The binder covered a surface of 30S ribosomal protein S17 from the Patescibacteria group, made of several strands and the loops near both ends of the chain. Valines and threonines lay there among charged side chains. The binder was an antibody Fv, with a heavy and a light variable domain.

The target sequence was: MKKLTGTVVTNQMTNAVVVAVRKVWRHPLYKKVVERTSRIKAHTDEKLTVGDVVTLVPTRPLSKQIHFKVGEVVTDTKTKT

The starting design was: VH: EVKLEESGGGLVQPGGSMKLSCAASGFTFSQKQLDWVRQSPEKGLEWVAEILKASNGGATNYAESVKGRFTISRDDSRSVVYLQMNNLKPEDTGIYYCTGLNGLYWGQGTTLTVSS VL: DIVLTQSPASLAVSLGQRATISCRASESLVVGGKNLLNWFQQKAGQPPKFLIYAASKRRSGVPARFSGSGSGTDFSLIIHPVEEDDTAVYFCQQILEQDQTFGGGTKLEIK

Predicted complex (target, then binder):
Amino acid sequence: MKKLTGTVVTNQMTNAVVVAVRKVWRHPLYKKVVERTSRIKAHTDEKLTVGDVVTLVPTRPLSKQIHFKVGEVVTDTKTKT
Amino acid sequence: EVKLEESGGGLVQPGGSMKLSCAASGFTFSQKQLDWVRQSPEKGLEWVAEILKASNGGATNYAESVKGRFTISRDDSRSVVYLQMNNLKPEDTGIYYCTGLNGLYWGQGTTLTVSS
Amino acid sequence: DIVLTQSPASLAVSLGQRATISCRASESLVVGGKNLLNWFQQKAGQPPKFLIYAASKRRSGVPARFSGSGSGTDFSLIIHPVEEDDTAVYFCQQILEQDQTFGGGTKLEIK
């Protein structure tokens, strides 16, 4: 199971955020590596701020649009116990 | 105070096995991801393995160099993470650190030497 | 894997002077406007110690003489003024990919 790292770009939803992630794609004809930013909707149990760096963990679909759950907040250096 | 304490290192022959432990305290262990990172003079710092918290399925991930040989696990009731290492090779020699909270905290490390 | 190349491999700096340590990434580390690069300090006989996250943000308790800069693929750790206690090896780390990688380290000595 592969997790992703990305940045929260919207947080207007209850228990969900949109996270920008980096995707690397090889162009099939030119064999050129292309980097793209994808937006992934993810479930979260915590309040997140736009700009937070988070990990996304694949999960069973929670809705038609939500196939990821927020794992850890990577840029938060304060200890949460 | 967050504390991570590794143990279980030592000398082992190539092809042998060893199990490392990391005892954790000072944070809610079951709600945090834990990692193993190793350090050698030849290769520097290398990420080895991660284990996610139970609410994220407890999923495990490994560096390519150790896949199939190493197994990370955790016991949330005892606040311990383990690294079972099988079919050890000389290039696995190094200091093994347990890390938490996105690399904010490191243990003191335990030394593994794989040598004839 | 994303390769992080640090330079120089070693550096000798006089007390009170400026030390600049470079880290270059083989791919951009920017996602959603954030640079996913950390800096660590490791003194002899000790584990690495977290200094800087997001390329430029100091961990609480890190002295203001440590600063980070850069974006994309080119990053610097700057120590000014250098003090005796800064003798250590410094590492950069990328956390963009699950397979985290570290730079090879830069040894700082006070001459």

Every structure and binding outcome here came from computer prediction, and none was measured. Numbering runs sequentially along each chain, not by an antibody scheme. Binder residues are marked heavy or light, and unmarked residues belong to the target.

At the start, the heavy chain met K3, V57, K69, E72, V74 and T77, while the light chain lay mainly across T5, T7, V21, R22 and V53. Each trial was made on the best design so far, called the working design, and compared with it.

Trial 1 was light L36Y/I95T. Light L36, in CDR-L1, had rested on T5 and V53, while light I95, in CDR-L3, touched V74 and made a backbone hydrogen bond to T5. The pair left the predicted hold on the target far looser and was dropped. No reliable complex emerged. A bulky ring may have crowded the strands, or the smaller, polar threonine may have covered V74 poorly.

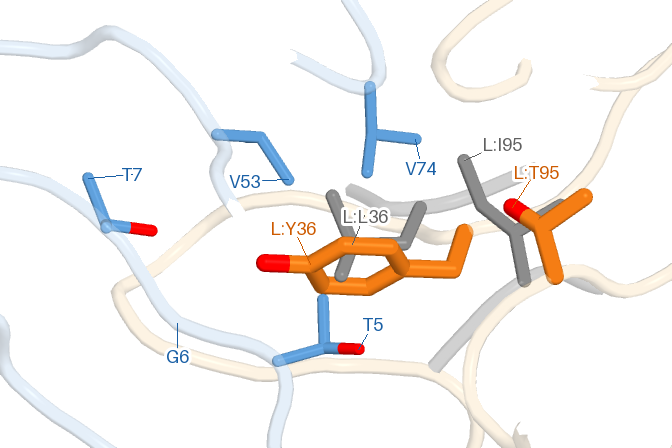
Light L36Y/I95T near T5, V53 and V74, with old side chains gray, new ones orange and target residues blue, as in all the close-ups. In every panel, a dashed line is a polar contact in that particular model; the description keeps to bonds found in a majority of the models.

Trial 2 combined heavy L104G, in CDR-H3, with light L96I, in CDR-L3. The leucines had lain against T77 and R22, respectively. The variant's modelled grip was about as tight as before, and the working design stood. Isoleucine kept the contact with R22, whereas glycine made no lasting contact, which suggested that covering T77 mattered little.

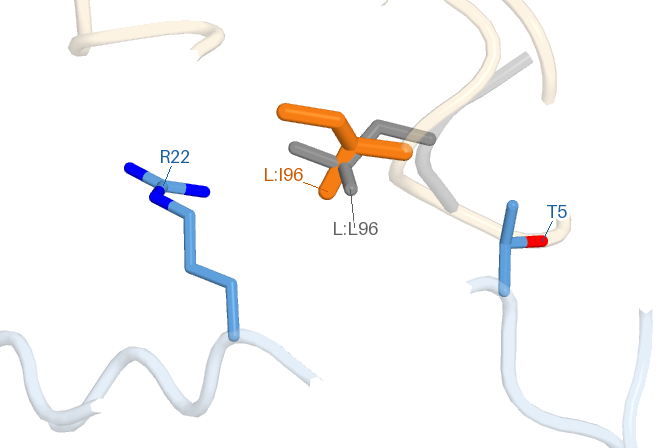
Light L96I beside T5 and R22.

Trial 3 was light V31L/L96N. Light V31, in CDR-L1, had touched V21 and hydrogen-bonded through its backbone to T7, and light L96 lay on R22. Interaction was predicted to be strongly disfavored, and the pair was discarded. The binder found no dependable placement. Leucine may have been too long for its site, or asparagine too polar to lie along the hydrocarbon stem of R22.

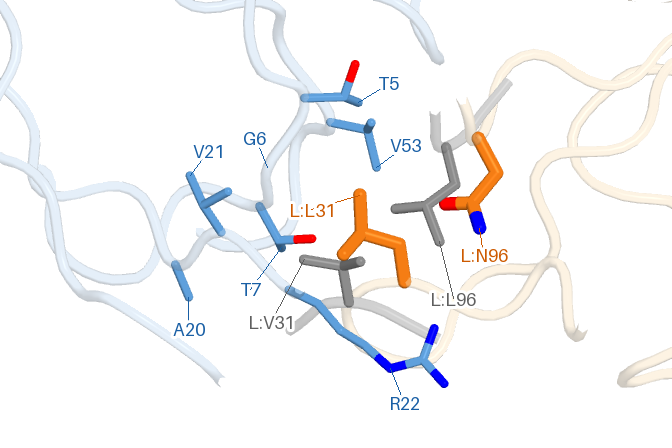
Light V31L/L96N with T7, A20, V21 and R22.

Trial 4 changed CDR-H2 with heavy L52R/S55G. The leucine had touched K3 and V57, and the serine's backbone had bonded to K69. Computed binding was much lower, so neither mutation stayed. The complex was too uncertain to interpret, but arginine near two lysines could have been repelled, and glycine could have slackened the loop.

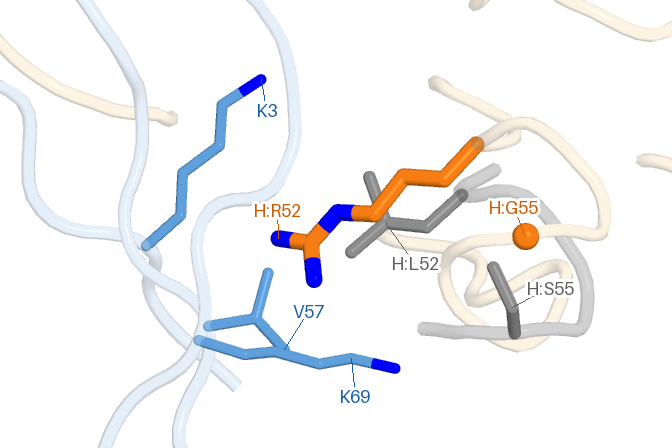
Heavy L52R/S55G near K3, V57 and K69.

Trial 5 was light V30L/K34R, both in CDR-L1. The valine had no lasting target contact, while the lysine lay across T7, G51 and V53. The predicted verdict was an improved binder, and this became the working design. Light R34 kept all those contacts and added a hydrogen bond to the backbone of G51, although a few contacts elsewhere, including those of light L36 and I95 with T5, disappeared. Arginine's long stem and hydrogen-bonding tip plausibly explained the gain, but light L30, still off the target, could have helped shape the loop.

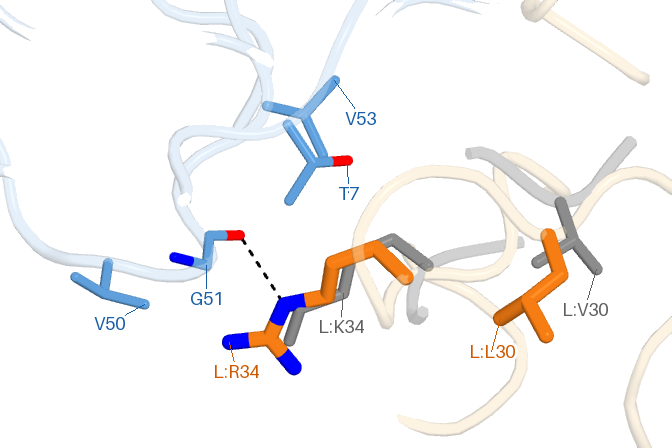
Light V30L/K34R with T7, G51 and V53.

Trial 6 paired heavy L101N, in CDR-H3, with light S28Y, in CDR-L1. The leucine had only grazed E72 and V74, and the serine R22 and E35. The mutations loosened the predicted hold and were not kept. Asparagine brushed V73 and V74, and tyrosine gained a backbone hydrogen bond to R22. These contacts did not explain the decline.

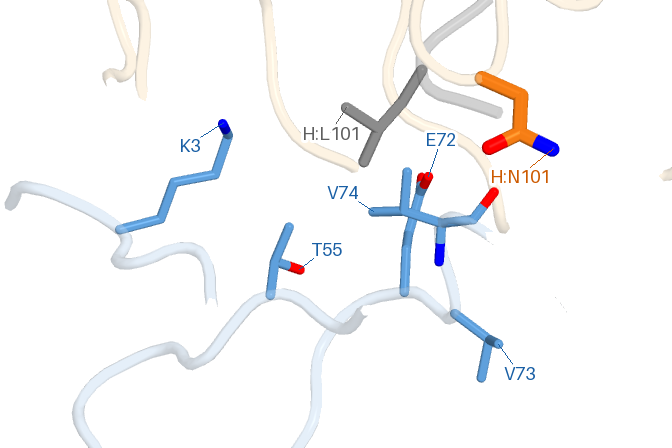
Heavy L101N near E72, V73 and V74.

Trial 7 was heavy S55V with light Q98R. The serine held its backbone bond to K69, and the glutamine, in CDR-L3, sat at the edge of K2 and K3. The modelled grip was far looser, and the variant was rejected. No trustworthy arrangement was found. Positive charge beside those lysines was one plausible cause, and branched valine straining CDR-H2 was another.

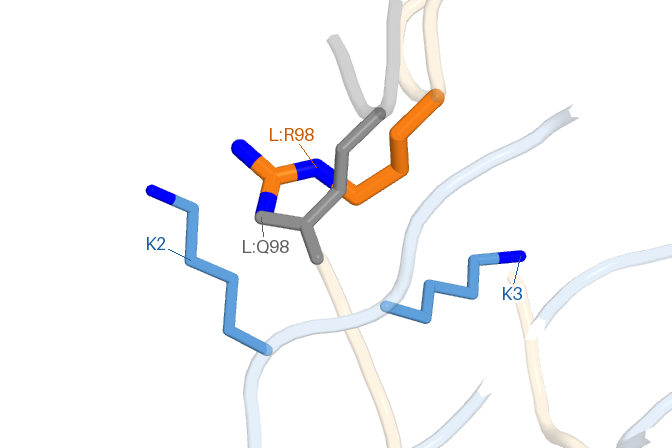
Light Q98R beside K2 and K3.

Trial 8 joined heavy Q33S, in CDR-H1, to light E27S, in CDR-L1. The glutamine had hydrogen-bonded to K3 and, through its backbone, to E72. The glutamate had formed a salt bridge with R22 but lay near the like-charged E35. Interaction was predicted to be favored, and both serines entered the working design.

Heavy S33 gave up K3, kept the backbone bond and added a side-chain bond to E72, while light S27 settled against V24. Heavy E50 now also lay along K3, and heavy N56 bonded to the backbone of G71. A short hydroxyl group seemed to suit E72, and relief from E35 may have offset the lost salt bridge, though neither effect was isolated.

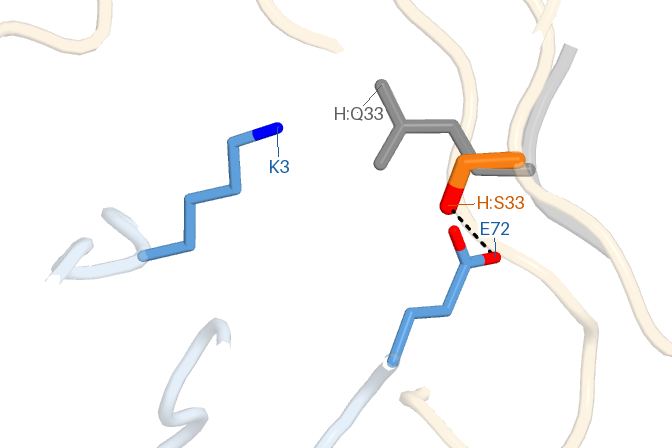
Heavy Q33S with K3 and E72.

Trial 9 was heavy K32Y with light L29V. The lysine, in CDR-H1, had skimmed E72, and the leucine, in CDR-L1, had no persistent contact. Computed binding was lower, and the pair was set aside. Tyrosine only brushed E72 and T79, valine stayed off the target, and a backbone bond from light S28 to R22 was lost. Light L29 may have supported its loop from within, or the lysine's charge may have complemented E72.

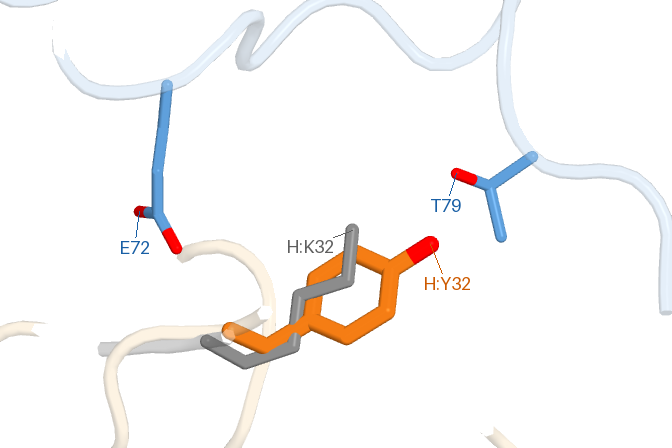
Heavy K32Y near E72 and T79.

Trial 10 was light S28D/R34L. The serine's backbone had bonded to R22, and the arginine had covered T7, G51 and V53. The prediction was a severely impaired binder, which was not pursued. No credible complex formed. Leucine's side chain could not donate a hydrogen bond to G51, and aspartate may have brought negative charge back toward E35.

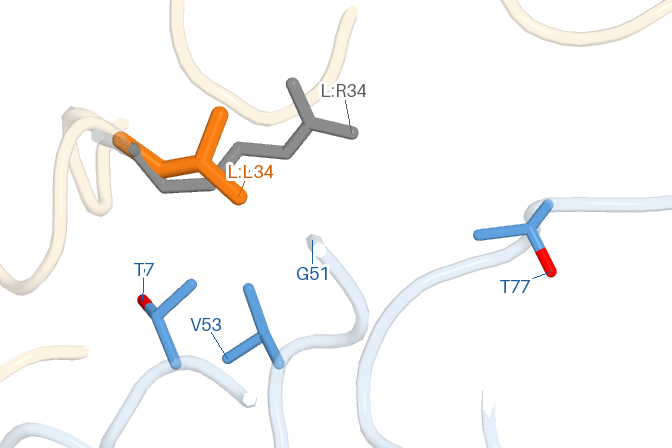
Light R34L with T7, G51 and V53.

Trial 11 combined heavy S55I with light Q98F. The serine bonded through its backbone to K69, and the glutamine by then bonded to the backbone of K3. The pair left the predicted hold much looser and was abandoned. Isoleucine kept the K69 bond, phenylalanine lay against K2 and K3 without a hydrogen bond, and heavy N56 shifted from G71 to K69. Either bulky side chain might have disturbed the fit, despite the new contacts.

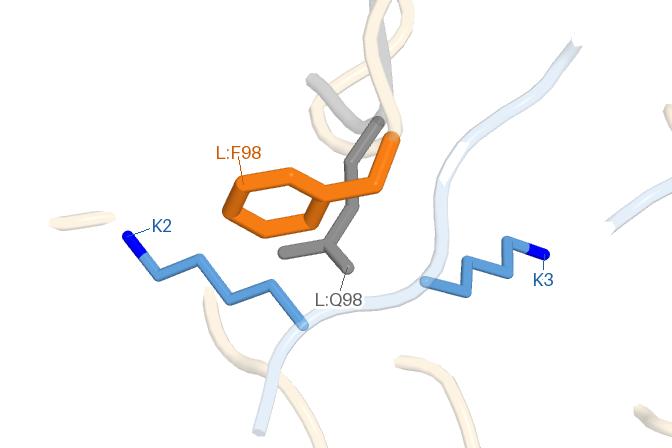
Light Q98F beside K2 and K3.

Trial 12 was heavy N56D, in CDR-H2, with light E97Q, in CDR-L3. The asparagine had touched V57 and G71 and bonded to the latter's backbone, while the glutamate hardly reached V24. The modelled grip was tighter, and both mutations were carried forward.

Heavy D56 stayed on V57 and traded G71 for a salt bridge with K69. Light Q97 hydrogen-bonded to the backbone of V24, although light Q98 lost its bond to K3. Both changes made chemical sense, since aspartate complements lysine and an amide can donate a hydrogen bond that a carboxylate cannot. Their separate contributions remained unknown.

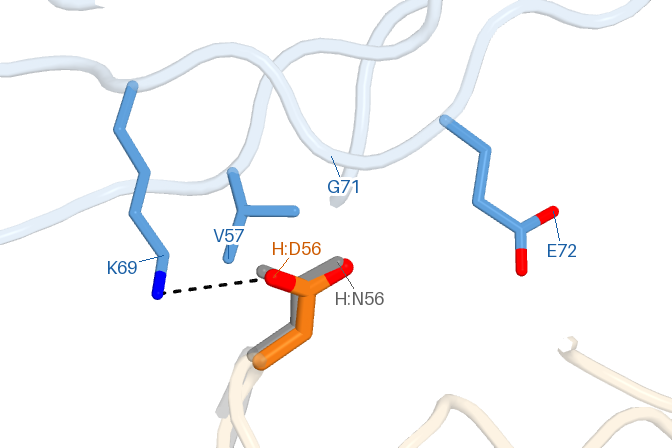
Heavy N56D with V57, K69 and G71.

Trial 13, light S27E/R34K, restored two starting residues. The serine had rested on V24, and the arginine on T7, G51 and V53. Interaction was predicted to be heavily disfavored, so the working design stood. Lysine covered the same patch without the G51 hydrogen bond, and glutamate touched V24 and V33 without regaining its salt bridge. This supported the value of light S27, light R34 or both.

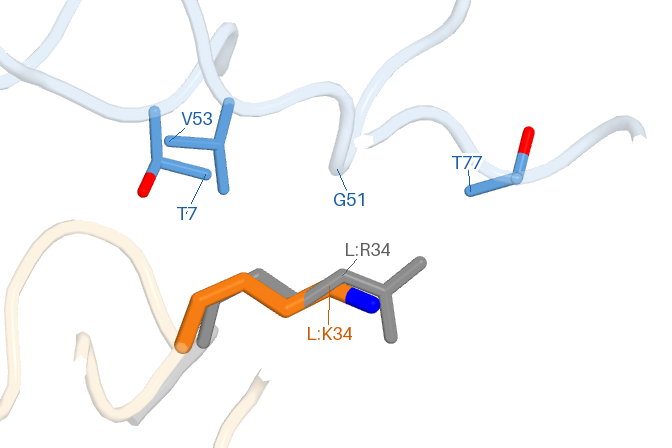
Light R34K with T7, G51 and V53.

Trial 14 was heavy T28I/S55A. The threonine, in CDR-H1, had made no lasting contact, and the serine had its backbone bond to K69. Computed binding was about steady, and the pair was not adopted. Isoleucine stayed clear of the target and alanine preserved the bond, so the serine's hydroxyl appeared dispensable.

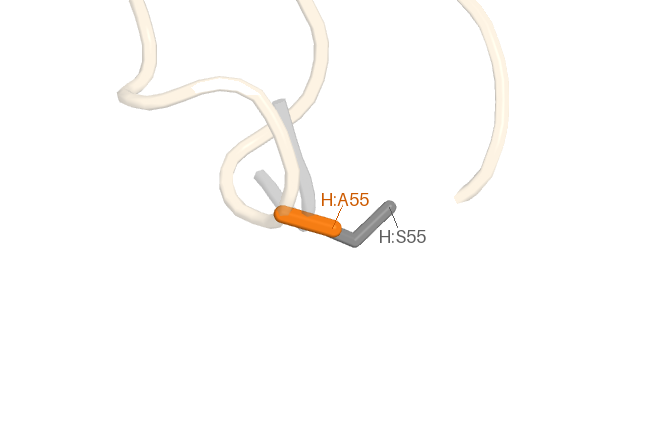
Heavy S55A, with no target residue near enough to be drawn.

Trial 15 was light G32V/R59F. The glycine, in CDR-L1, had lain just within reach of T7, V9 and A20, and the arginine, in CDR-L2, had grazed K80. The predicted verdict was a greatly impaired binder, and it was discarded. Valine pressed on V9 and A20, light V31 lost V21, and phenylalanine made no stable contact. The loop may have needed glycine's small size or backbone freedom.

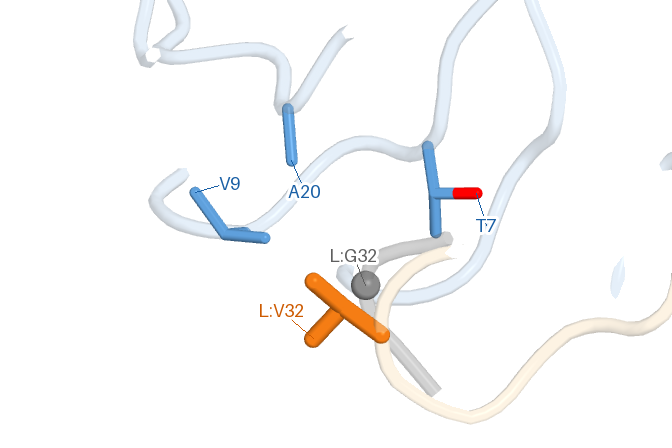
Light G32V near T7, V9 and A20.

Trial 16 was light Y53Q/R59E. The tyrosine, a framework residue, had lain against T75 and K80, and the arginine only skirted K80. The predicted hold stayed much as it was, and so did the working design. Glutamine touched and hydrogen-bonded to T75, glutamate stayed off the target, and light K57 gained a salt bridge and a hydrogen bond with D76. These polar contacts may have compensated for the lost ring.

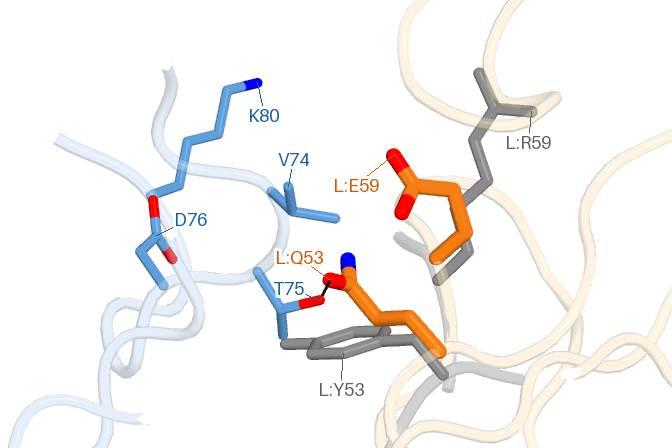
Light Y53Q/R59E with T75, D76 and K80.

Trial 17 paired heavy D56Y with light R34F. The aspartate had touched V57 and formed a salt bridge with K69, and the arginine had bonded to G51 while covering T7 and V53. The modelled grip was far looser, and neither mutation was retained. The binder could not be placed with confidence, perhaps because bulky rings had replaced two charged anchors at once.

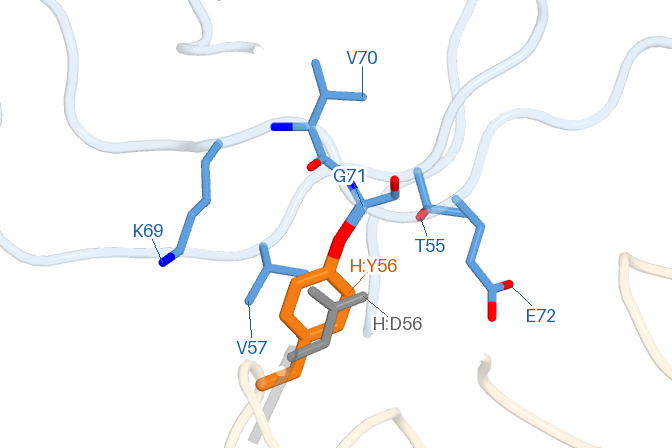
Heavy D56Y near V57, K69 and G71.

Trial 18 was light R34G/Y53H. The arginine had spanned T7, G51 and V53, and the tyrosine T75 and K80. Interaction was predicted to be disfavored, and the variant was dropped. Glycine scarcely reached T7, histidine lay on T75 and T77, and light S27 lost V24. The missing arginine was the likelier cause, since the tyrosine had been replaced before without evident cost.

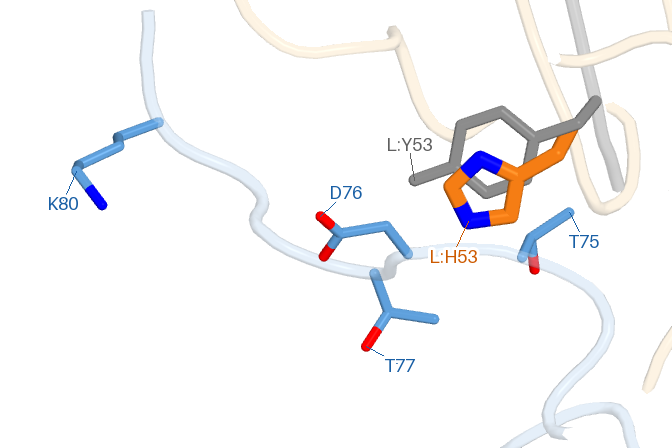
Light Y53H with T75, T77 and K80.

The best design overall was therefore that of trial 12, carrying heavy Q33S/N56D and light E27S/V30L/K34R/E97Q. It was predicted to bind far better than the start, with moderate confidence in the modelled interface.

Its sequence was: VH: EVKLEESGGGLVQPGGSMKLSCAASGFTFSQKSLDWVRQSPEKGLEWVAEILKASDGGATNYAESVKGRFTISRDDSRSVVYLQMNNLKPEDTGIYYCTGLNGLYWGQGTTLTVSS VL: DIVLTQSPASLAVSLGQRATISCRASSSLLVGGRNLLNWFQQKAGQPPKFLIYAASKRRSGVPARFSGSGSGTDFSLIIHPVEEDDTAVYFCQQILQQDQTFGGGTKLEIK

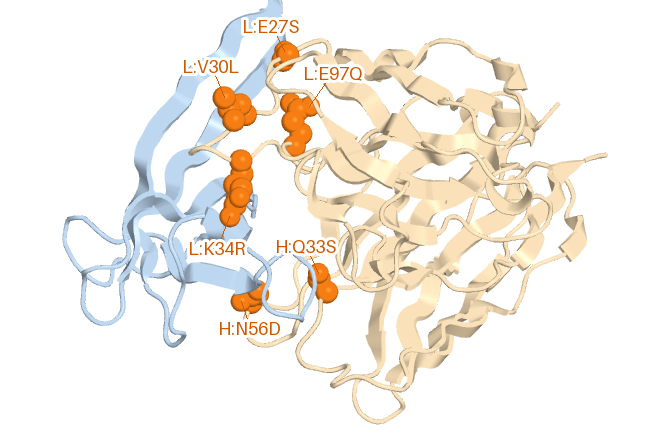
The whole final complex, with the target pale blue, the binder pale orange and side chains that differ from the start as orange spheres.

Because mutations always came in pairs, preferences at single positions remained inferences. On the light chain, the predictions favored arginine at 34, lying over T7 and V53 and bonding to G51; every variant that replaced it fared worse. They favored a small neutral residue at light 27 and an amide at light 97, both facing V24. Modest aliphatic side chains suited light 31 against A20, V21 and R22, light 36 against V53, and light 96 against R22.

On the heavy chain, the predictions favored acids at 50 and 56 to meet K3 and K69, a short hydrogen-bond donor at 33 for E72, and serine or alanine at 55. The contacts toward T75 and T77 seemed more forgiving. The changes to avoid, by the same predictions, were added positive charge near K2, K3 and K69, acid at light 27 or 28, branched side chains at heavy 55, and extra bulk at light 31, 32, 36 and 98.